# Designing a minibinder against a nitrogenase-associated protein

An arginine poses a double problem for a binder: its charged tip calls for polar partners, while its hydrocarbon stem offers a nonpolar surface. This site on a bacterial nitrogenase-associated protein presents neighboring arginines on a helix, with a glycine-rich stretch of exposed backbone at one end and a glutamate at the other.

Target sequence: MTAQAAVKTVIFYEKPGCGGNRRQKTLLQEHGIELQVRDLLSTPWTRERLEPFFAGLEKDAMVNAAAPKIKSGEVDVAALSRDELIEKMLAEPLLIKRPLLEVGETRICGFDIPRLNALLEVGMPVPETINSCLKTDKCSSH

Starting minibinder, 73 residues: SYADEEARFDRLLERYHRLVRQLRAQGQEGAQQRLHRFLMRLLDNGDFTEQEFREKSARLEAKLREFERRYLQ

In silico complex, binder last:
């Protein structure tokens, strides 16, 4: 039955050196998921490649609120249209909420454990660590 | 270099995952949980510097050797 036993693979776009992204990768790997890891900041994003990760999302769910230019007020997300925000993300990938994930044809923005559990058919723990995970994914430099 | 130290740390993470699989195959769930908790504490917040990668690599390697000796004899 080898044809139906293919290992589930996730393409994981991270910020290198980020401890939070490494915790997320560890959790996936411990649940049997194979990873193809990519550097989000050096990926040659085009609008066509990036926009599908944001399908159905409001601006707040697409943006890295900890990005320096957002914290300083240099980039005011509320003042930007969705299209303008995406254009700024193409120029400055630090603005993009991390991680970006590819699960087969599905594109996901953010480490959405309930959705990943459903898509990957795994049981990563959710409720008691969710505030810690959100706080620990603070690789917002730079 | 930063890249060399990061790559060394990531190779130790590969060794970590191999050890987790071995512990699970032996039914050593308690050991696997303790090793997992060690790694989660080691992977703290923020971007790691080159020196932090070196220090974390030393700590991870020592912990892996301890568990390998204790559980994989």
């Amino acid at each position: 039955m080898t044809a139906q036993a293919a290992v589930k693979t996730v393409i994981f776009y991270e910020k290198p050196g980020c401890g939070g992204n490494r915790r997320q990768k560890t959790l996936l790997q411990e649940h049997g998921i194979e990873l193809q890891v990519r550097d989000l900041l050096s990926t040659p994003w085009t609008r066509e490649r990036l926009e599908p990760f944001f399908a159905g999302l409001e601006k707040d769910a697409m943006v890295n609120a900890a990005a320096p230019k957002i914290k300083s007020g240099e980039v005011d997300v509320a003042a930007l249209s969705r299209d303008e925000l995406i254009e700024k993300m193409l120029a400055e990938p630090l603005l993009i909420k991390r991680p970006l994930l590819e699960v087969g044809e599905t594109r996901i923005c953010g480490f959405d454990i309930p959705r990943l559990n459903a898509l990957l058919e795994v049981g990563m723990p959710v409720p008691e660590t969710i505030n810690s995970c959100l706080k620990t994914d603070k690789c917002s430099s730079h | 270099s930063y890249a060399d130290e990061e790559a060394r740390f990531d190779r130790l993470l590969e060794r970590y995952h191999r050890l987790v699989r071995q512990l699970r195959a032996q039914g050593q769930e308690g050991a696997q949980q303790r090793l997992h908790r060690f790694l989660m504490r080691l992977l703290d917040n923020g971007d790691f510097t080159e020196q932090e990668f070196r220090e974390k690599s030393a700590r991870l390697e020592a912990k892996l050797r301890e568990f390998e000796r204790r559980y994989l004899q």

The binder's first two helices lay against the target helix bearing R22, R23, T26, Q29 and E30. The following loop met the target's K15, G17 and G19, and the third helix supplied F53. All structures and effects on binding described here come from computation rather than experiment.

## Q32F

The replacement Q32F, in the binder's second helix, outperformed the starting design in silico. Glutamine had only grazed target E30, whereas phenylalanine rested against it, probably covering the glutamate's methylene groups. Binder Y16 gave up its own packing against that residue but kept its hydrogen bond. This candidate became the current lead.

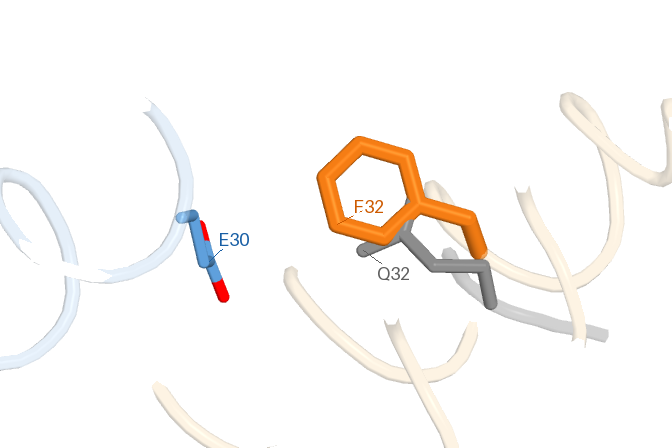
Q32F beside target E30, with the old side chain in gray, the new one in orange and the target in blue. In every panel, a dashed line is a polar contact in that particular model; the text counts only contacts that most of the models share.

## F9M and N45R

Predicted binding was much weaker with F9M and N45R. In the first helix, F9 had lain against target R22, which methionine scarcely reached. In the loop, N45 lost its hydrogen bond to target R23, and the new arginine only brushed target G20. Either losing a flat ring or adding positive charge near a basic surface could have been responsible.

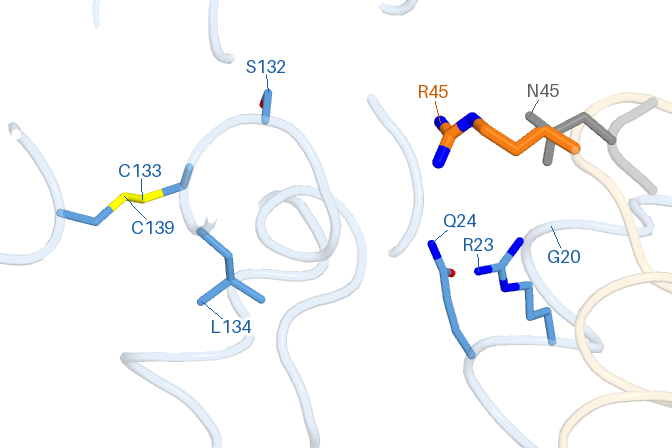
N45R near target G20, R23, Q24 and C139.

## Y16Q and E52M

The candidate carrying Y16Q and E52M greatly underperformed the current lead in silico. Y16, in the first helix, had hydrogen-bonded to target E30, but the shorter glutamine hardly met it. Position 52, in the third helix, had no lasting target contact in either form. The lost bond is the likelier cause, although the replacements were not separated.

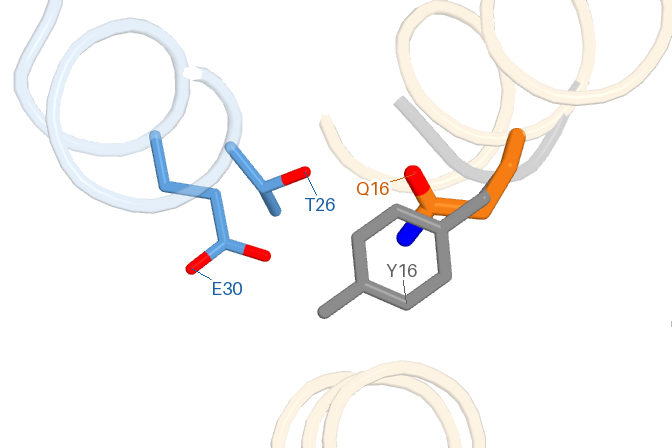
Y16Q with target T26 and E30.

## N45M and D47N

Together, the loop replacements N45M and D47N were computed to be unfavorable. M45 exchanged a hydrogen bond to target R23 for packing against target G20 and R23 and a backbone bond to that glycine. At binder position 47, a salt bridge to target K15 became a hydrogen bond with some packing. The added contacts may not have repaid the lost charge pairing.

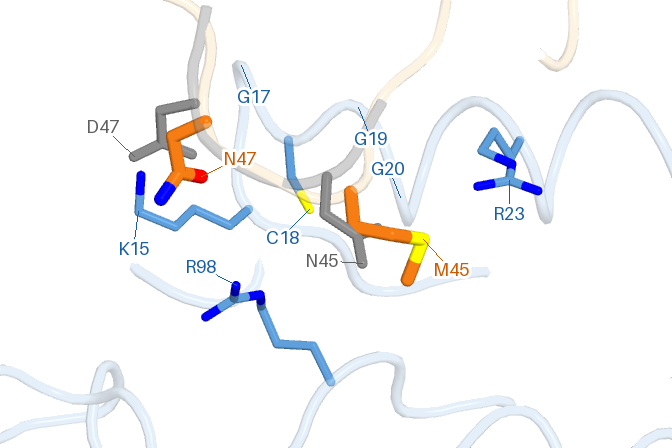
N45M and D47N among target K15, G20, R23 and R98.

## D10A and D44E

Combining D10A with D44E was expected to reduce affinity sharply, and the binder could no longer be placed reliably on the target. D10, in the first helix, had formed a salt bridge with target R22, while loop residue D44 had only skimmed the surface. Alanine cannot pair with a charge, which offers a plausible explanation without excluding an effect of D44E.

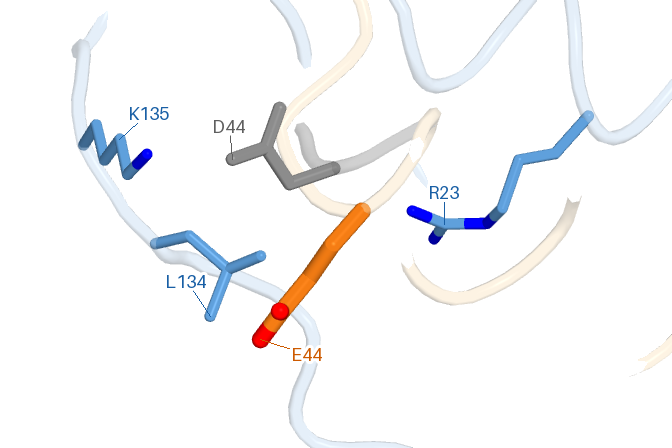
D44E, overlaid on the earlier design's pose, near target R23, L134 and K135.

## L43A and E52G

L43A with E52G gave far weaker predicted binding and no dependable model of the complex. Loop residue L43 had nestled against target R22 and R23, with its backbone hydrogen-bonded to the latter. Alanine would remove much of that nonpolar cover. Binder E52 had no persistent target contact, but glycine there might have loosened the third helix.

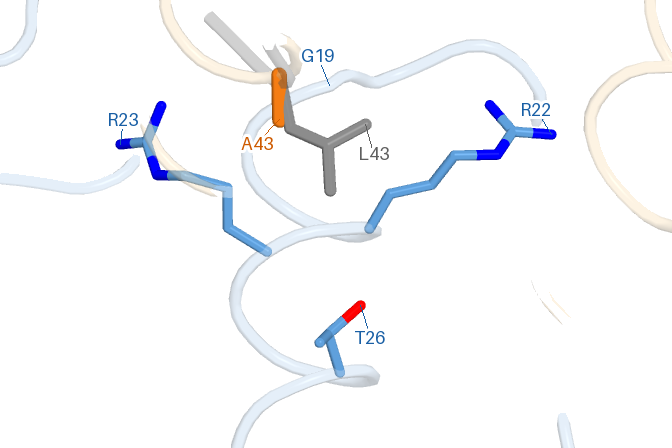
L43A, superimposed on the earlier design's pose, with target G19, R22, R23 and T26.

## G46L and D47N

The loop pair G46L and D47N was computed to be strongly unfavorable. Binder G46 had made a backbone-to-backbone hydrogen bond with target G19; leucine lost it and leaned against target C139 instead. N47 again made a hydrogen bond to target K15 in place of the salt bridge. Glycine permits backbone angles that other residues resist, so the loop may have needed it to approach closely.

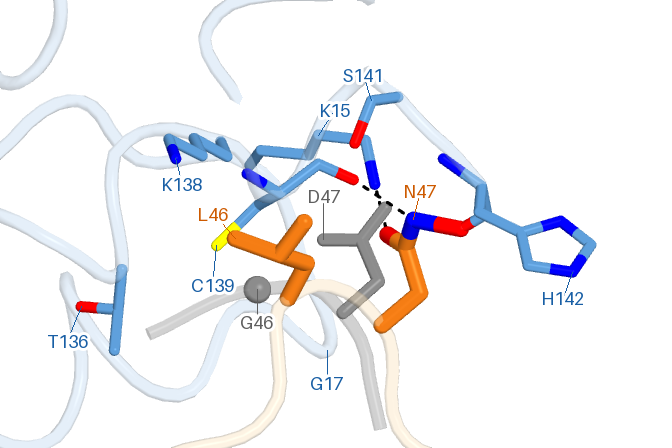
G46L and D47N near target K15, G17, K138 and C139.

## H36R

On its own, H36R in the second helix underperformed by a wide margin in silico. Histidine had both rested against and hydrogen-bonded to target E30. Arginine kept the packing, formed a salt bridge with E30 and reached target P125, while binder M40 gained contact with target L27. These apparent gains do not explain the result, a reminder that a new charge pair need not improve a design.

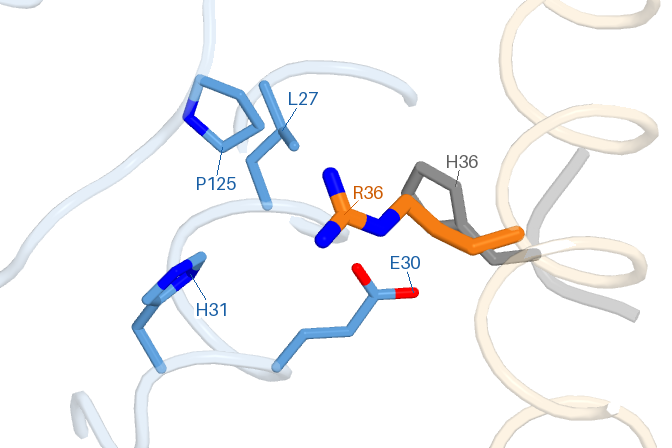
H36R among target L27, E30, H31 and P125.

## D10T

The single replacement D10T was expected to reduce affinity. Threonine made only glancing contact with target R22, where aspartate had formed a salt bridge. Binder E6 also lost its hydrogen bond to the backbone of target G17, although binder D44 gained a backbone bond to target G20. This suggests that the carboxylate at position 10 was valuable in itself.

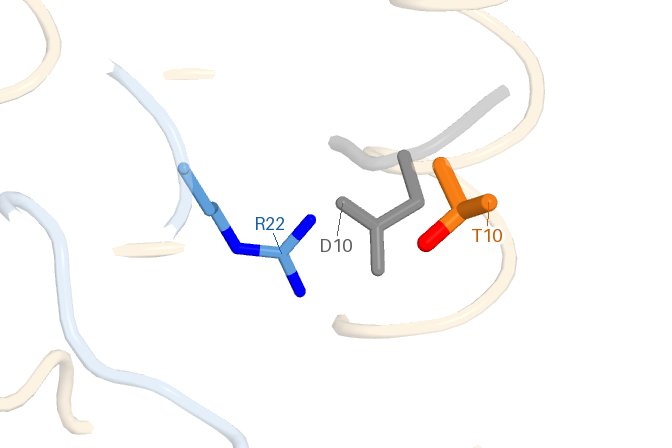
D10T beside target R22.

## H17T and H36R

Predicted binding fell steeply when H17T accompanied H36R, and the binder's placement became uncertain. H17, in the first helix, had covered target T26 and Q29 and hydrogen-bonded to the latter, a reach that threonine might lack. Because H36R alone had been strongly unfavorable, however, this candidate revealed little about position 17.

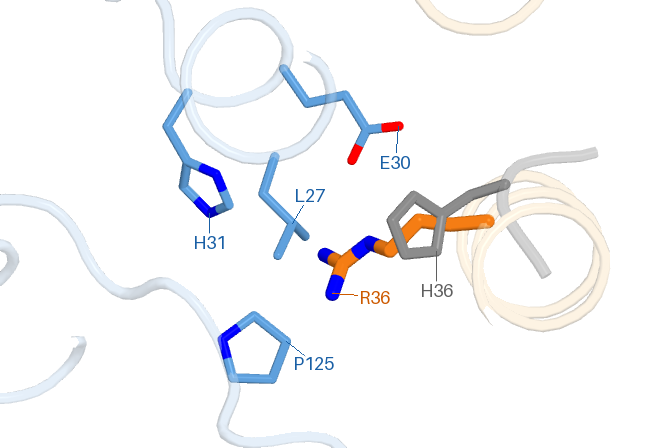
H36R with target L27, E30, H31 and P125.

## F32I and D47E

A candidate with F32I and D47E markedly underperformed in silico. Isoleucine failed to maintain the ring's contact with target E30, while E47 preserved the salt bridge to target K15. Binder Y16 regained packing against target E30, but binder R24 lost its bond to that residue's backbone, and binder L39 lost its packing against target T26. The losses clustered along the target helix, pointing tentatively to F32I.

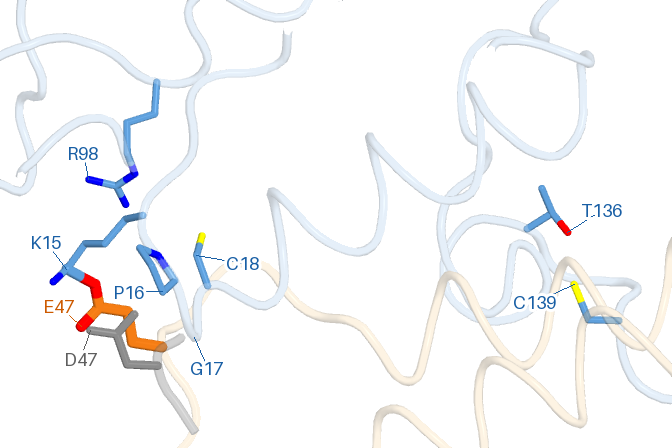
D47E near target K15, C18, R98 and C139.

## E6H and D10S

E6H and D10S, both in the first helix, were together computed to be highly unfavorable, leaving no trustworthy bound arrangement. Both original residues had formed salt bridges with target R22, and E6 had also hydrogen-bonded to the backbone of target G17. Removing both carboxylates probably left the arginine without a compensating charge from the binder.

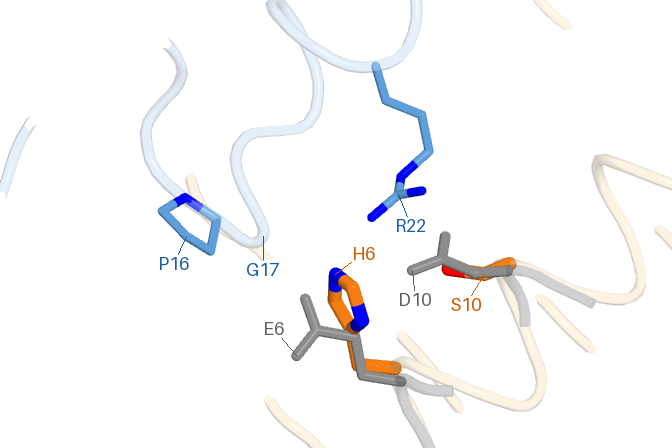
E6H and D10S with target P16, G17 and R22.

## H17Y and D44P

With H17Y and D44P, predicted binding was essentially unchanged. Tyrosine still covered target T26 and Q29 but lacked histidine's hydrogen bond. In the loop, proline settled against target G19 and made a backbone hydrogen bond to target R23, while binder L13 and F48 gained contact with target R22. Gains and losses may have canceled, and neither replacement was carried forward.

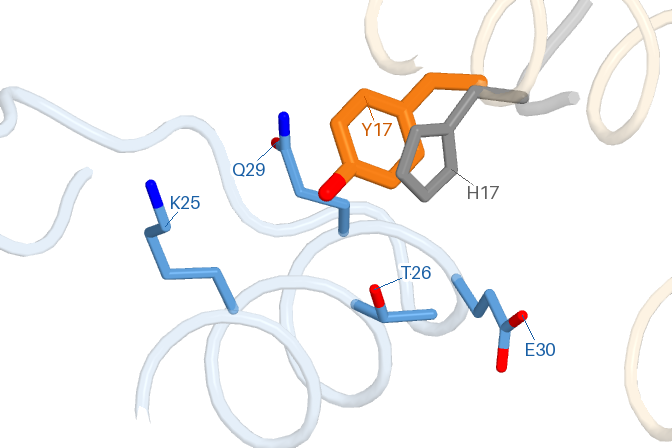
H17Y beside target K25, T26, Q29 and E30.

## E6I and N45Q

The pairing of E6I and N45Q was expected to enhance affinity. Isoleucine gave up the polar bonds to target G17 and R22 and lay against target P16, while binder L13 came into contact with R22. In the loop, Q45 lost asparagine's hydrogen bond to target R23 and only brushed target G20 and C139.

Nonpolar packing may have outweighed the lost bonds, particularly since binder D10 still paired with target R22. Neither replacement can be credited alone. Both joined Q32F in the current lead.

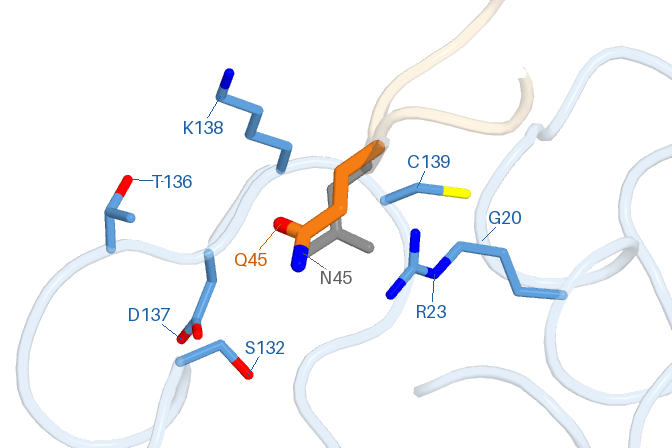
N45Q near target G20, R23, K138 and C139.

## M40E and L43D

Against the updated lead, M40E with L43D gave much weaker predicted binding. M40, in the second helix, had covered target R23 and T26, but glutamate made no sustained contact. D43 formed a salt bridge with target R22 and lost leucine's contact with R23.

The binder shifted: its D10 lost the bridge to R22 and approached the like-charged target E14, and its Y16 and R24 lost their hydrogen bonds to target E30. Nonpolar cover apparently suited this side of the arginines better than additional acids.

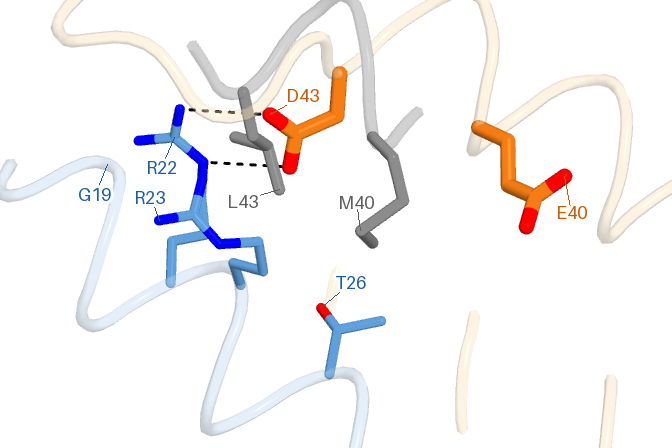
M40E and L43D with target G19, R22, R23 and T26.

## F48I

The loop replacement F48I performed about as well as the current lead in silico and was not retained. Isoleucine preserved both the backbone hydrogen bond to target G17 and the packing against target G19. Elsewhere, binder Q45 gained contacts with target G20 and R23, while binder L13 and D47 lost packing. The aromatic ring therefore seemed dispensable here.

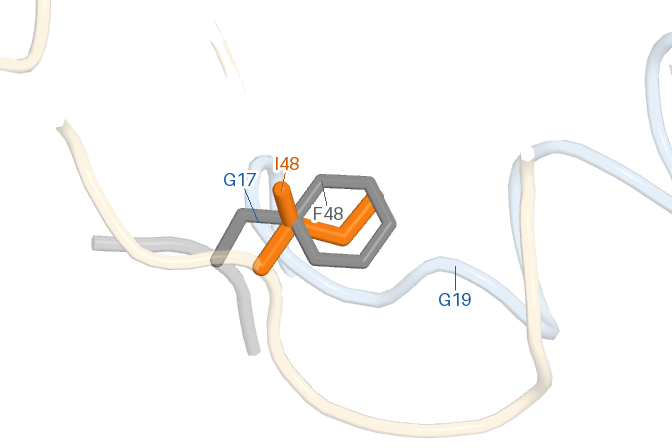
F48I beside target G17 and G19.

## D47E

Tested alone, D47E was computed to be roughly neutral, so the current lead kept aspartate. Glutamate retained the packing and salt bridge with target K15, and added contact with target C18 and a bridge to target R98. The cost of ordering a longer side chain may have offset these gains. The result also strengthened the suspicion that F32I had caused the earlier setback, although the lead had since changed.

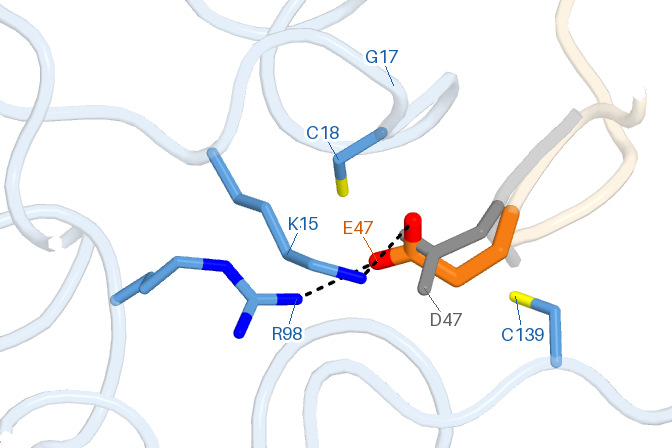
D47E among target K15, G17, C18, R98 and C139.

## H17D and D47W

H17D combined with D47W was expected to reduce affinity greatly, and no credible complex emerged. Aspartate would offer target T26 and Q29 less surface than a ring, while tryptophan would put a bulky, uncharged group where the loop had paired with target K15. Either could have disrupted the fit.

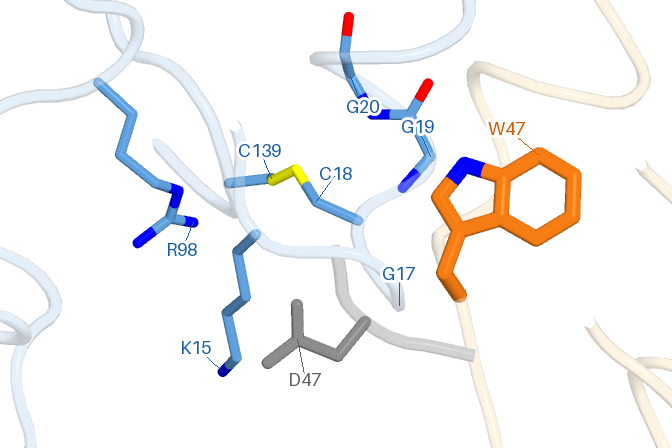
D47W, placed on the earlier design's pose, near target K15, C18, R98 and C139.

## L43P

The L43P candidate underperformed severely in silico, and its position on the target could not be assigned with confidence. Leucine had spanned target R22 and R23. Proline has less reach and restricts the backbone, so it may have removed packing and distorted the loop. Every candidate that replaced this leucine fared poorly, though only this one changed it alone.

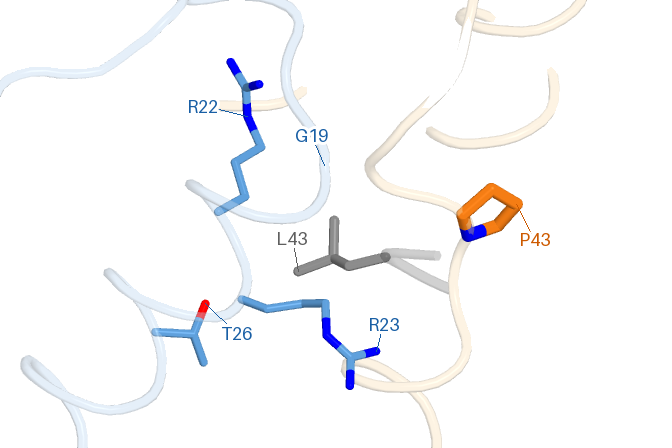
L43P, overlaid on the earlier design's pose, with target G19, R22, R23 and T26.

## The design with E6I, Q32F and N45Q

The best design overall carried E6I, Q32F and N45Q. Its predicted binding was far stronger than that of the starting design, and its interface was modelled with confidence.

Final sequence: SYADEIARFDRLLERYHRLVRQLRAQGQEGAFQRLHRFLMRLLDQGDFTEQEFREKSARLEAKLREFERRYLQ

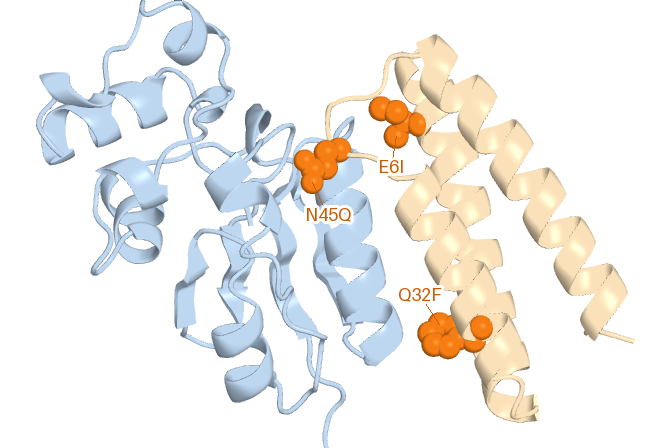
The whole final complex, with the target in pale blue, the binder in pale orange and the side chains changed by E6I, Q32F and N45Q as orange spheres.

## What this target wants from a binder

At target R22 and R23, the predictions favor a well-placed acid amid nonpolar side chains. Binder D10 supplies the charge, while F9, L13, M40, L43 and F53 supply the cover. Binder position 6 can be hydrophobic and face target P16, at least when D10 and Q45 are present.

Toward target E30, they favor an aromatic residue at binder position 32 and hydrogen bonds from Y16, R24 and H36. Binder L39 covers target T26, and a ring at position 17 spans target T26 and Q29; tyrosine was tolerated there alongside D44P.

In the binder loop, they favor glycine at 46 and a hydrophobic residue, phenylalanine or isoleucine, at 48, both pairing with exposed target backbone. Either acid serves at 47, opposite target K15.

The predictions argue against removing the charge at binder position 10, or introducing arginine at 36 or proline at 43. Combined replacements also caution, less directly, against acids at 40 and 43, neutral residues at 47, bulk at 46, and loss of the rings at 9, 16 and 32.